# Mutating a nanobody against an XRE-family transcriptional regulator

The target was a *Streptosporangium* transcriptional regulator with an XRE-family HTH domain.

Target sequence: MIDPHIAELLGIDPEAPETRRELRAAERDVRLIEELVRLRRARGLTQAQVAERMSRTQPAVSDFERLGGDPHLSTIRRYALAIGAEVTYVVSELDDPPSGPLEHAGER

Starting nanobody, numbered sequentially: QLQLVESGGGLVQAGGSMRLSCAASRNIVSDIVGWHRQAPGKQRELVAKIRRGTTNYADSVKGRFTISRDNTKNTVYLQMNSLKVEDTAVYYCAALDFRLMKLYWGQGTQVTVSS

The two are predicted to dock like this:
């Protein structure tokens, strides 16, 4: 749930359907990274070892694990390969999909 | 982790215009981004916000200020027209990161409107 103070500062309804959808999507992103980190640790690999395998710096791997940025799909796949993992995807239909443009030319 | 850097502030005469920029260290397409301002001795107030193509404004700035976003530059703008002395404040950019549930703030940029 969004902190009520933050919701007030931004003038948003934390219970609005679009807000809840965004929160669920964010939770899935966090869970993906957490699962990858758990597997890295289970295999006894350090961030430095993963960085070497990825041809990246240890700070870059640390930043990835902390969700410091918005990683490209290719970065996620390289990290997974470096720890001996494979990420697979499942796509499902929404029960009540939004209609029309999501984020688009009317933005100014 | 998310860094926001405001620029574009300065001194301007009443009736003038100014554009503020907020550059982000990553794309902010999925974030709620807002401009806030704080005059000396006052509480920080939301001036404008942009979310998924929807914009909202404080009543005191409607019709004079326009928030916009350039996703290719990871930048949000505040175009301020018909400036008044009452608009004098430090202006802050803020973005809500839904993954970390954290509101990030820039350092602020001073806008001073002289009569």

All structures and outcomes here were computed, and none was tested by experiment.

## Trial 1: Phenylalanine 98 to asparagine

Mutating phenylalanine 98 to asparagine in CDR3 was predicted to impair binding severely. Phe98 had rested against the target's Ile2, Glu22 and Leu23, and the variant could not be placed reliably. A small polar amide probably could not replace the ring on this largely nonpolar patch.

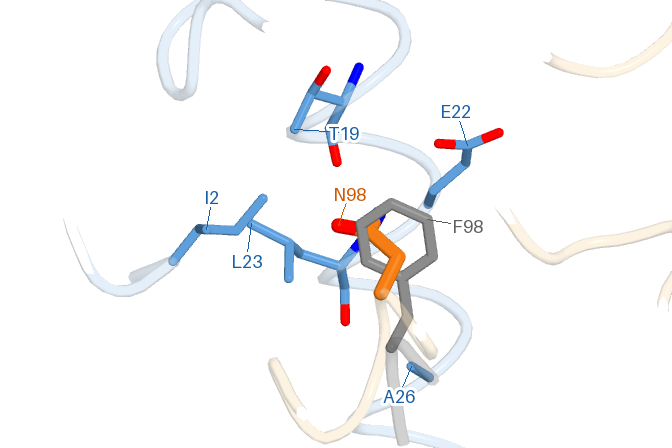
Phenylalanine 98 (gray) to asparagine (orange), overlaid on the earlier pose, with target Ile2, Glu22 and Leu23 (blue). Only one of the repeated predictions is pictured each time, with dashes for its possible hydrogen bonds; the description keeps to bonds found in a majority of the models.

## Trial 2: Isoleucine 32 to phenylalanine, arginine 99 to tyrosine

Changing isoleucine 32 to phenylalanine in CDR1 and arginine 99 to tyrosine in CDR3 gave a far poorer predicted binder. Ile32 had touched target Ile12. Arg99 had lain against target Ala26, Asp29 and Leu67, hydrogen bonding to the backbone of Leu67 and Gly69. No dependable pose emerged, and this trial could not separate the mutations.

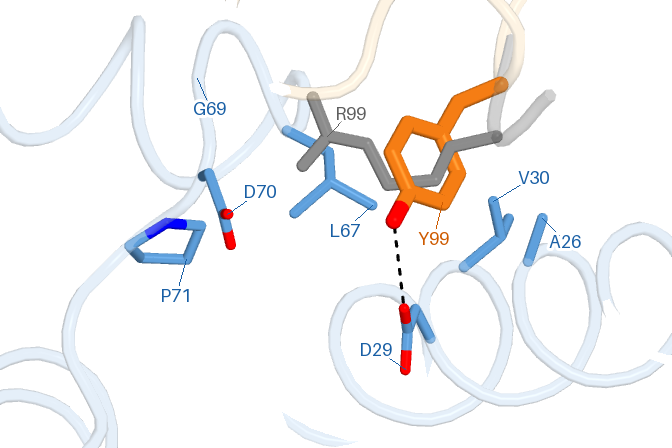
Arginine 99 to tyrosine, with target Ala26, Asp29 and Leu67.

## Trial 3: Valine 29 to leucine, arginine 99 to tyrosine

With valine 29 to leucine in CDR1 and arginine 99 to tyrosine, the nanobody ranked lower. Val29 had made no consistent target contact, so losing arginine was the likelier cause, although the pose was uncertain.

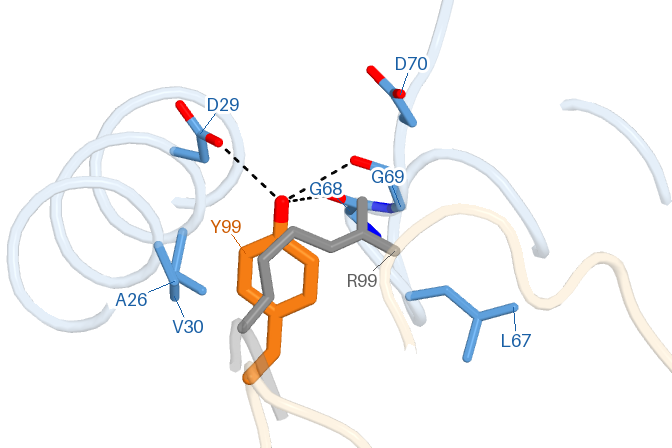
Arginine 99 to tyrosine, near target Asp29, Leu67 and Gly69.

## Trial 4: Arginine 99 to alanine

Arginine 99 to alanine scored far below the working design, still the starting sequence. The variant had no clear placement. A methyl group presumably could not span the target's helix and loop as arginine had.

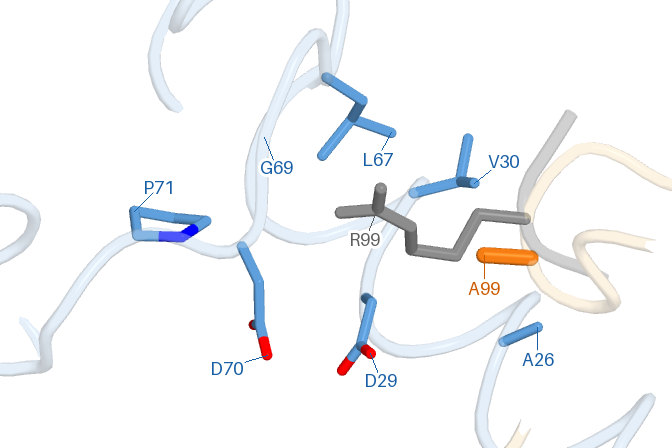
Arginine 99 to alanine, overlaid on the earlier pose, with target Ala26, Asp29 and Leu67.

## Trial 5: Isoleucine 50 to asparagine

Isoleucine 50 to asparagine in CDR2 left the ranking essentially unchanged and was not kept. Neither residue steadily engaged the target. The binder's Phe98 lost its contact with target Ile2, which therefore seemed dispensable.

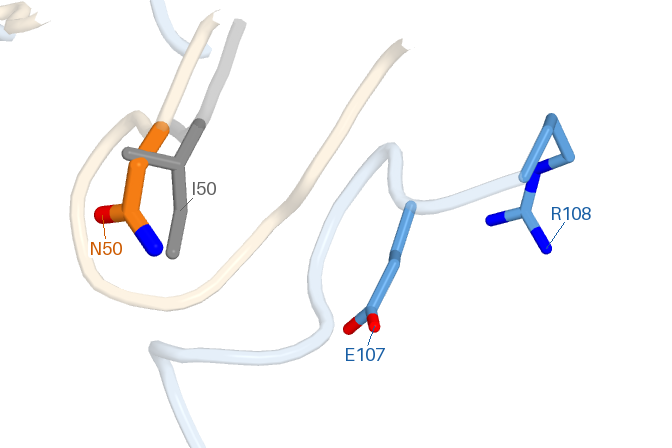
Isoleucine 50 to asparagine, with target Glu107 and Arg108.

## Trial 6: Arginine 99 to tyrosine

Alone, arginine 99 to tyrosine was predicted to impair binding. Tyrosine kept the contacts with target Ala26, Asp29 and Leu67, reached Val30 and hydrogen bonded to Asp29, but these gains apparently did not repay the lost backbone bonds. The steeper fall in trial 2 suggested that phenylalanine at binder position 32 had carried an additional cost.

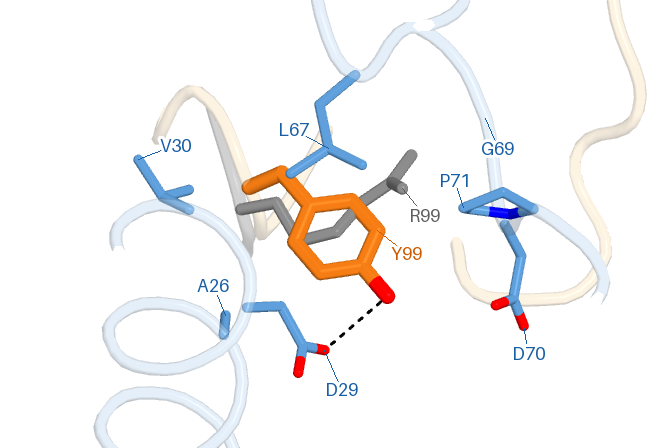
Arginine 99 to tyrosine, beside target Asp29, Val30 and Leu67.

## Trial 7: Lysine 49 to tyrosine, leucine 103 to valine

A variant combining lysine 49 to tyrosine in CDR2 with leucine 103 to valine in CDR3 ranked far lower. Lys49 had hydrogen bonded to the backbone of target Leu10 and Gly11, while Leu103 had met target Ile6 and Leu10. The pose was unresolved, and either mutation could have been responsible.

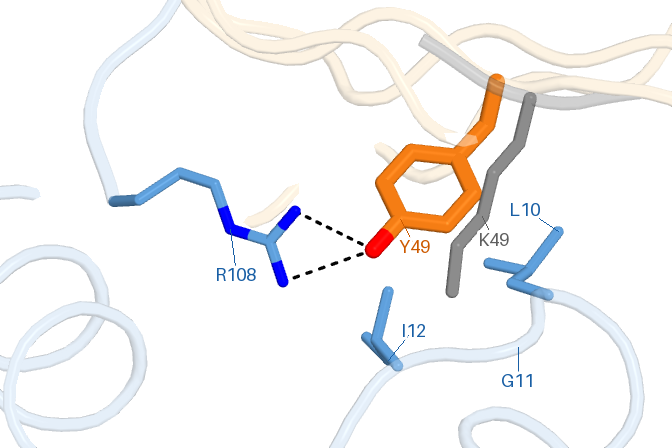
Lysine 49 to tyrosine, with target Leu10, Gly11 and Ile12.

## Trial 8: Lysine 49 to phenylalanine

Lysine 49 to phenylalanine by itself made a much poorer predicted binder, with no trustworthy pose. A phenyl ring cannot donate hydrogen bonds, so the target backbone at Leu10 and Gly11 probably lost its partner.

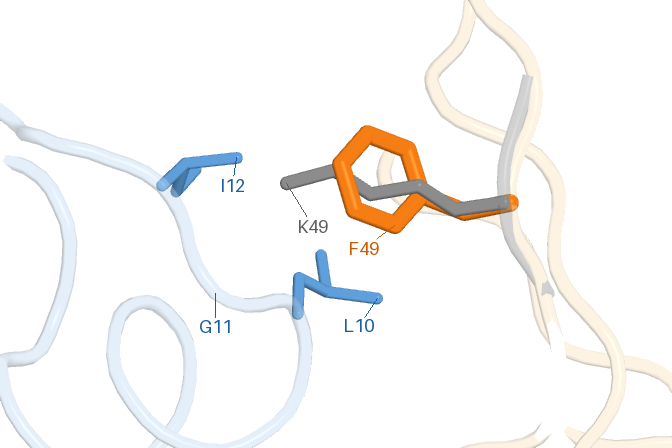
Lysine 49 to phenylalanine, overlaid on the earlier pose, with target Leu10, Gly11 and Ile12.

## Trial 9: Arginine 99 to lysine

Arginine 99 to lysine scored far below the working design and left the binding geometry uncertain. Positive charge alone was evidently insufficient. Arginine's flat guanidinium group, with its widely spaced donors, may have been needed to bridge the backbone of target Leu67 and Gly69.

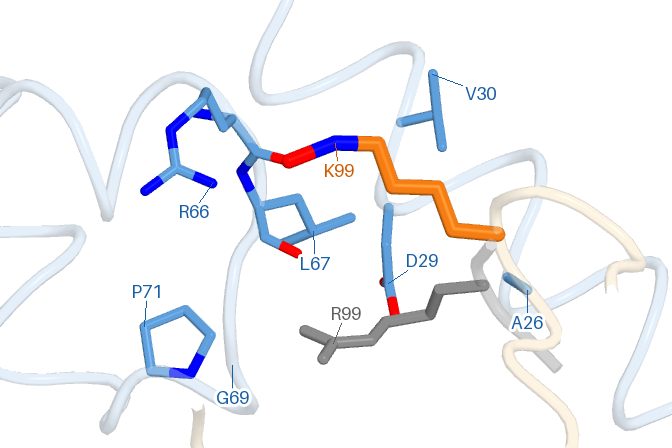
Arginine 99 to lysine, with target Asp29, Leu67 and Gly69.

## Trial 10: Arginine 51 to serine

Mutating arginine 51 to serine in CDR2 lowered the ranking. Arg51 had touched and hydrogen bonded to target Thr19 and formed a salt bridge with Glu22. Serine was probably too short to reach them, though no reliable pose confirmed this.

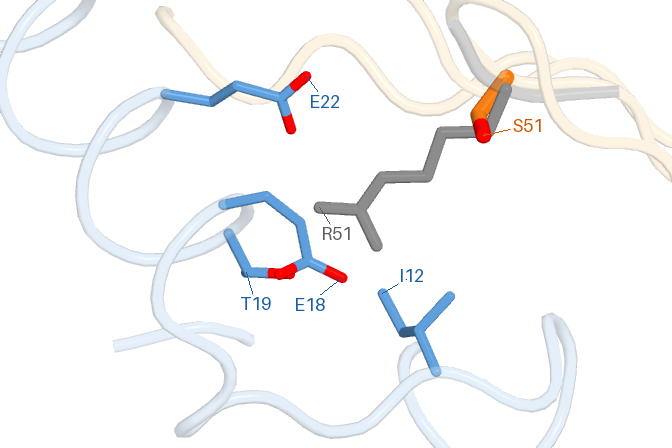
Arginine 51 to serine, overlaid on the earlier pose, with target Thr19 and Glu22.

## Trial 11: Arginine 51 to histidine, methionine 101 to glutamine

Together, arginine 51 to histidine and methionine 101 to glutamine were predicted to improve binding, and both entered the working design. His51 lay against target Glu22 and hydrogen bonded to it, giving up the salt bridge and the contacts with Thr19. In CDR3, Met101 had pressed against target Ile2 and Leu23, whereas Gln101 only grazed these, Met1 and Ile6. The binder's Phe98 also lost target Ile2. These contacts did not readily explain the gain, and neither mutation could be credited alone.

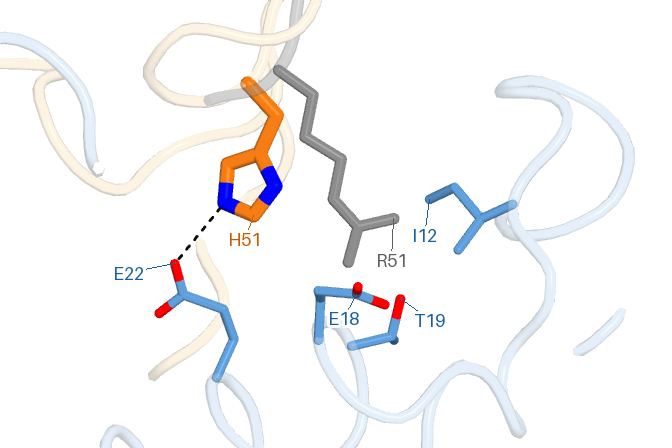
Arginine 51 to histidine, with target Thr19 and Glu22.

## Trial 12: Arginine 99 to serine, leucine 103 to isoleucine

Arginine 99 to serine with leucine 103 to isoleucine ranked far below the new working design and could not be positioned with confidence. Isoleucine preserved nonpolar character, so suspicion fell mainly on serine, which lacked arginine's reach toward the target loop.

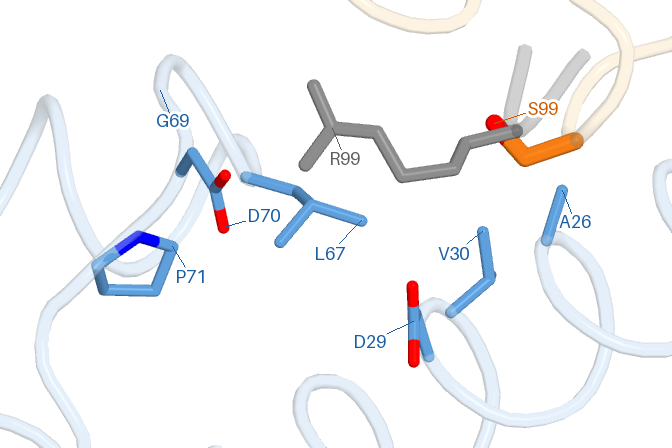
Arginine 99 to serine, with target Asp29, Leu67 and Gly69.

## Trial 13: Histidine 51 to arginine, arginine 99 to methionine

Returning histidine 51 to arginine while changing arginine 99 to methionine was predicted to impair binding greatly. No convincing pose was found. Methionine offered length without donors for the target backbone, but the reversion beside target Glu22 may also have contributed.

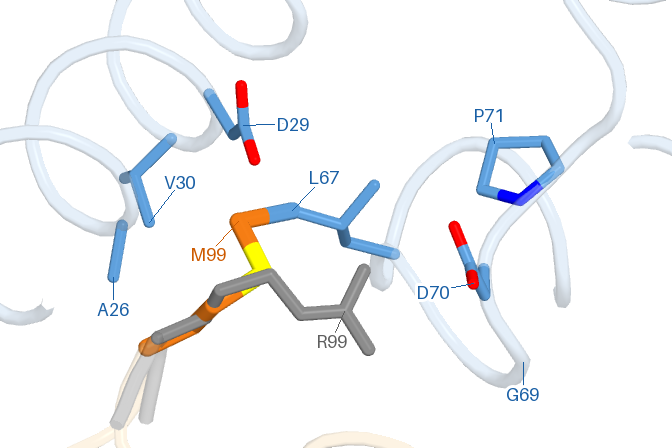
Arginine 99 to methionine, with target Ala26, Leu67 and Gly69.

## Trial 14: Phenylalanine 98 to tyrosine

Phenylalanine 98 to tyrosine yielded a poorer predicted binder. The ring still met target Glu22 and Leu23, while the binder's His51 lost its hydrogen bond to Glu22. The added hydroxyl may have been awkward to bury, but the contacts left the cause unclear.

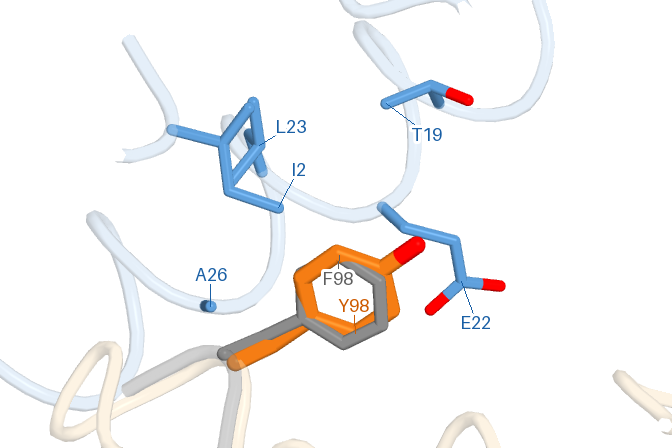
Phenylalanine 98 to tyrosine, with target Glu22 and Leu23.

## Trial 15: Leucine 96 to phenylalanine

Leucine 96 to phenylalanine in CDR3 scored above the working design and was carried forward. Phe96 retained the contacts with target Ile6 and Leu10 and added Ile2, suggesting that the larger ring covered this hydrophobic surface more fully. The hydrogen bond from binder His51 to target Glu22 disappeared here too, so it did not seem essential.

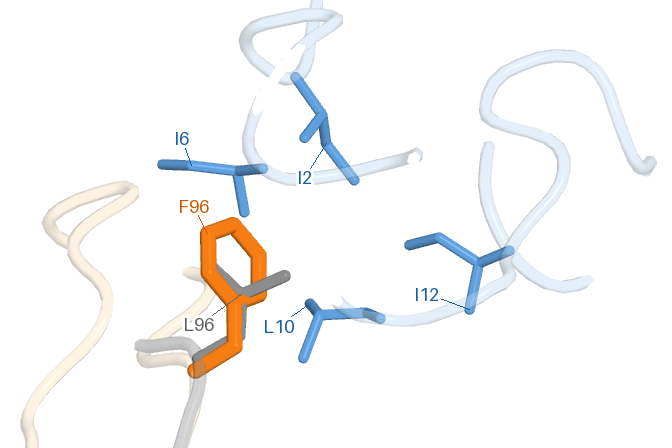
Leucine 96 to phenylalanine, with target Ile2, Ile6 and Leu10.

## Trial 16: Arginine 52 to glycine, threonine 54 to serine

The CDR2 pair of arginine 52 to glycine and threonine 54 to serine ranked about level with the working design and was not adopted. Arg52's salt bridge to target Glu22 vanished, and both new residues merely brushed target His104, where Thr54 had rested. The binder's Leu103 also lost target Leu10. These interactions apparently contributed little on balance.

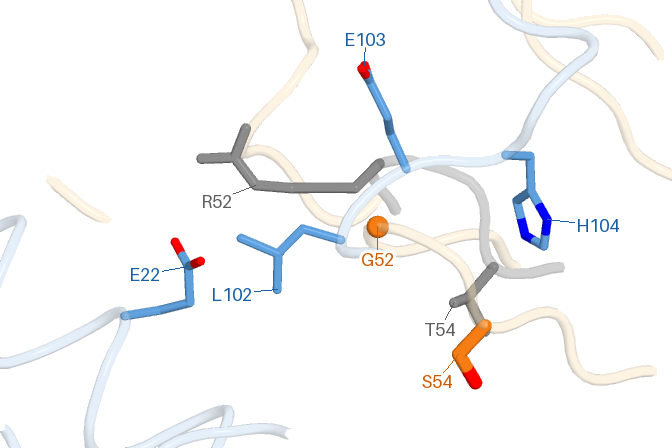
Arginine 52 to glycine and threonine 54 to serine, with target Glu22 and His104.

## Trial 17: Glycine 53 to tyrosine, arginine 99 to leucine

Combining glycine 53 to tyrosine in CDR2 with arginine 99 to leucine produced a far poorer predicted binder. Position 53 traded a faint contact with target Glu103 for one with Pro101. Leu99 still touched target Ala26 and Leu67 but lost Asp29 and the backbone bonds, probably the main cost. Elsewhere, binder Asn27 lost its hydrogen bond to target Asp70, although His51 regained its bond to target Glu22 and Gln101 settled against target Leu23.

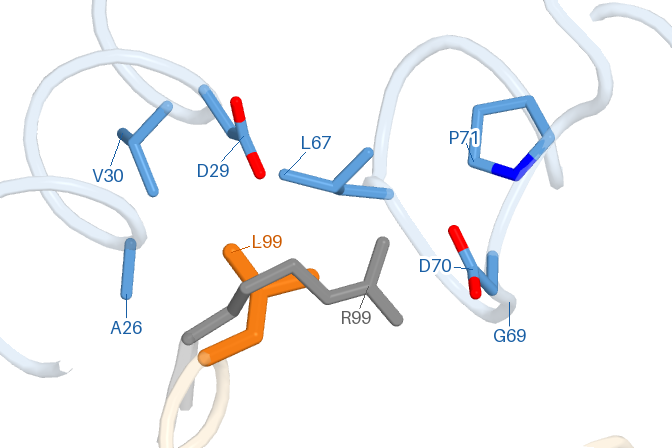
Arginine 99 to leucine, with target Ala26, Asp29 and Leu67.

## The final design and what the target wants

The best design came from trial 15 and carried arginine 51 to histidine, leucine 96 to phenylalanine and methionine 101 to glutamine. It ranked far higher than the start, with a confidently predicted interface.

Final sequence: QLQLVESGGGLVQAGGSMRLSCAASRNIVSDIVGWHRQAPGKQRELVAKIHRGTTNYADSVKGRFTISRDNTKNTVYLQMNSLKVEDTAVYYCAAFDFRLQKLYWGQGTQVTVSS

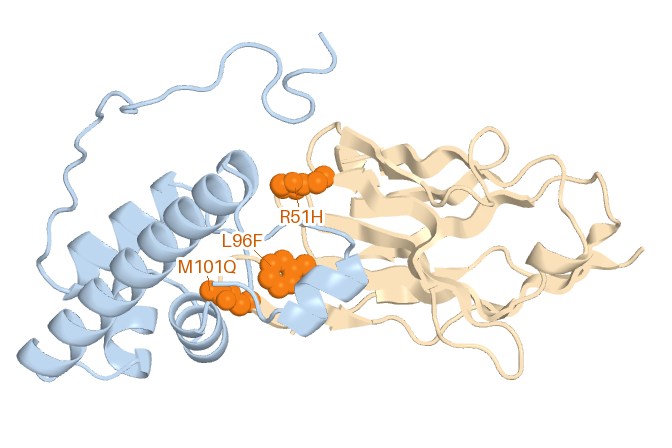
The final complex, with the target pale blue, the binder pale orange and the side chains that differ from the start as orange spheres.

The predictions favored a binder with long hydrogen bond donors directed at the target's backbone: Arg99 for target Leu67 and Gly69, and Lys49 for target Leu10 and Gly11. They also favored nonpolar rings on the target's helices, with Phe96 covering target Ile6, Leu10 and nearby Ile2, and Phe98 against target Glu22 and Leu23. The binder's His51 and Gln101 were preferred as a pair, while positions 50, 52 and 54 tolerated the mutations tried.

The changes to avoid in the binder, by these predictions, were replacing Arg99, even with lysine, and placing an aromatic residue at 49, serine at 51, or asparagine or tyrosine at 98.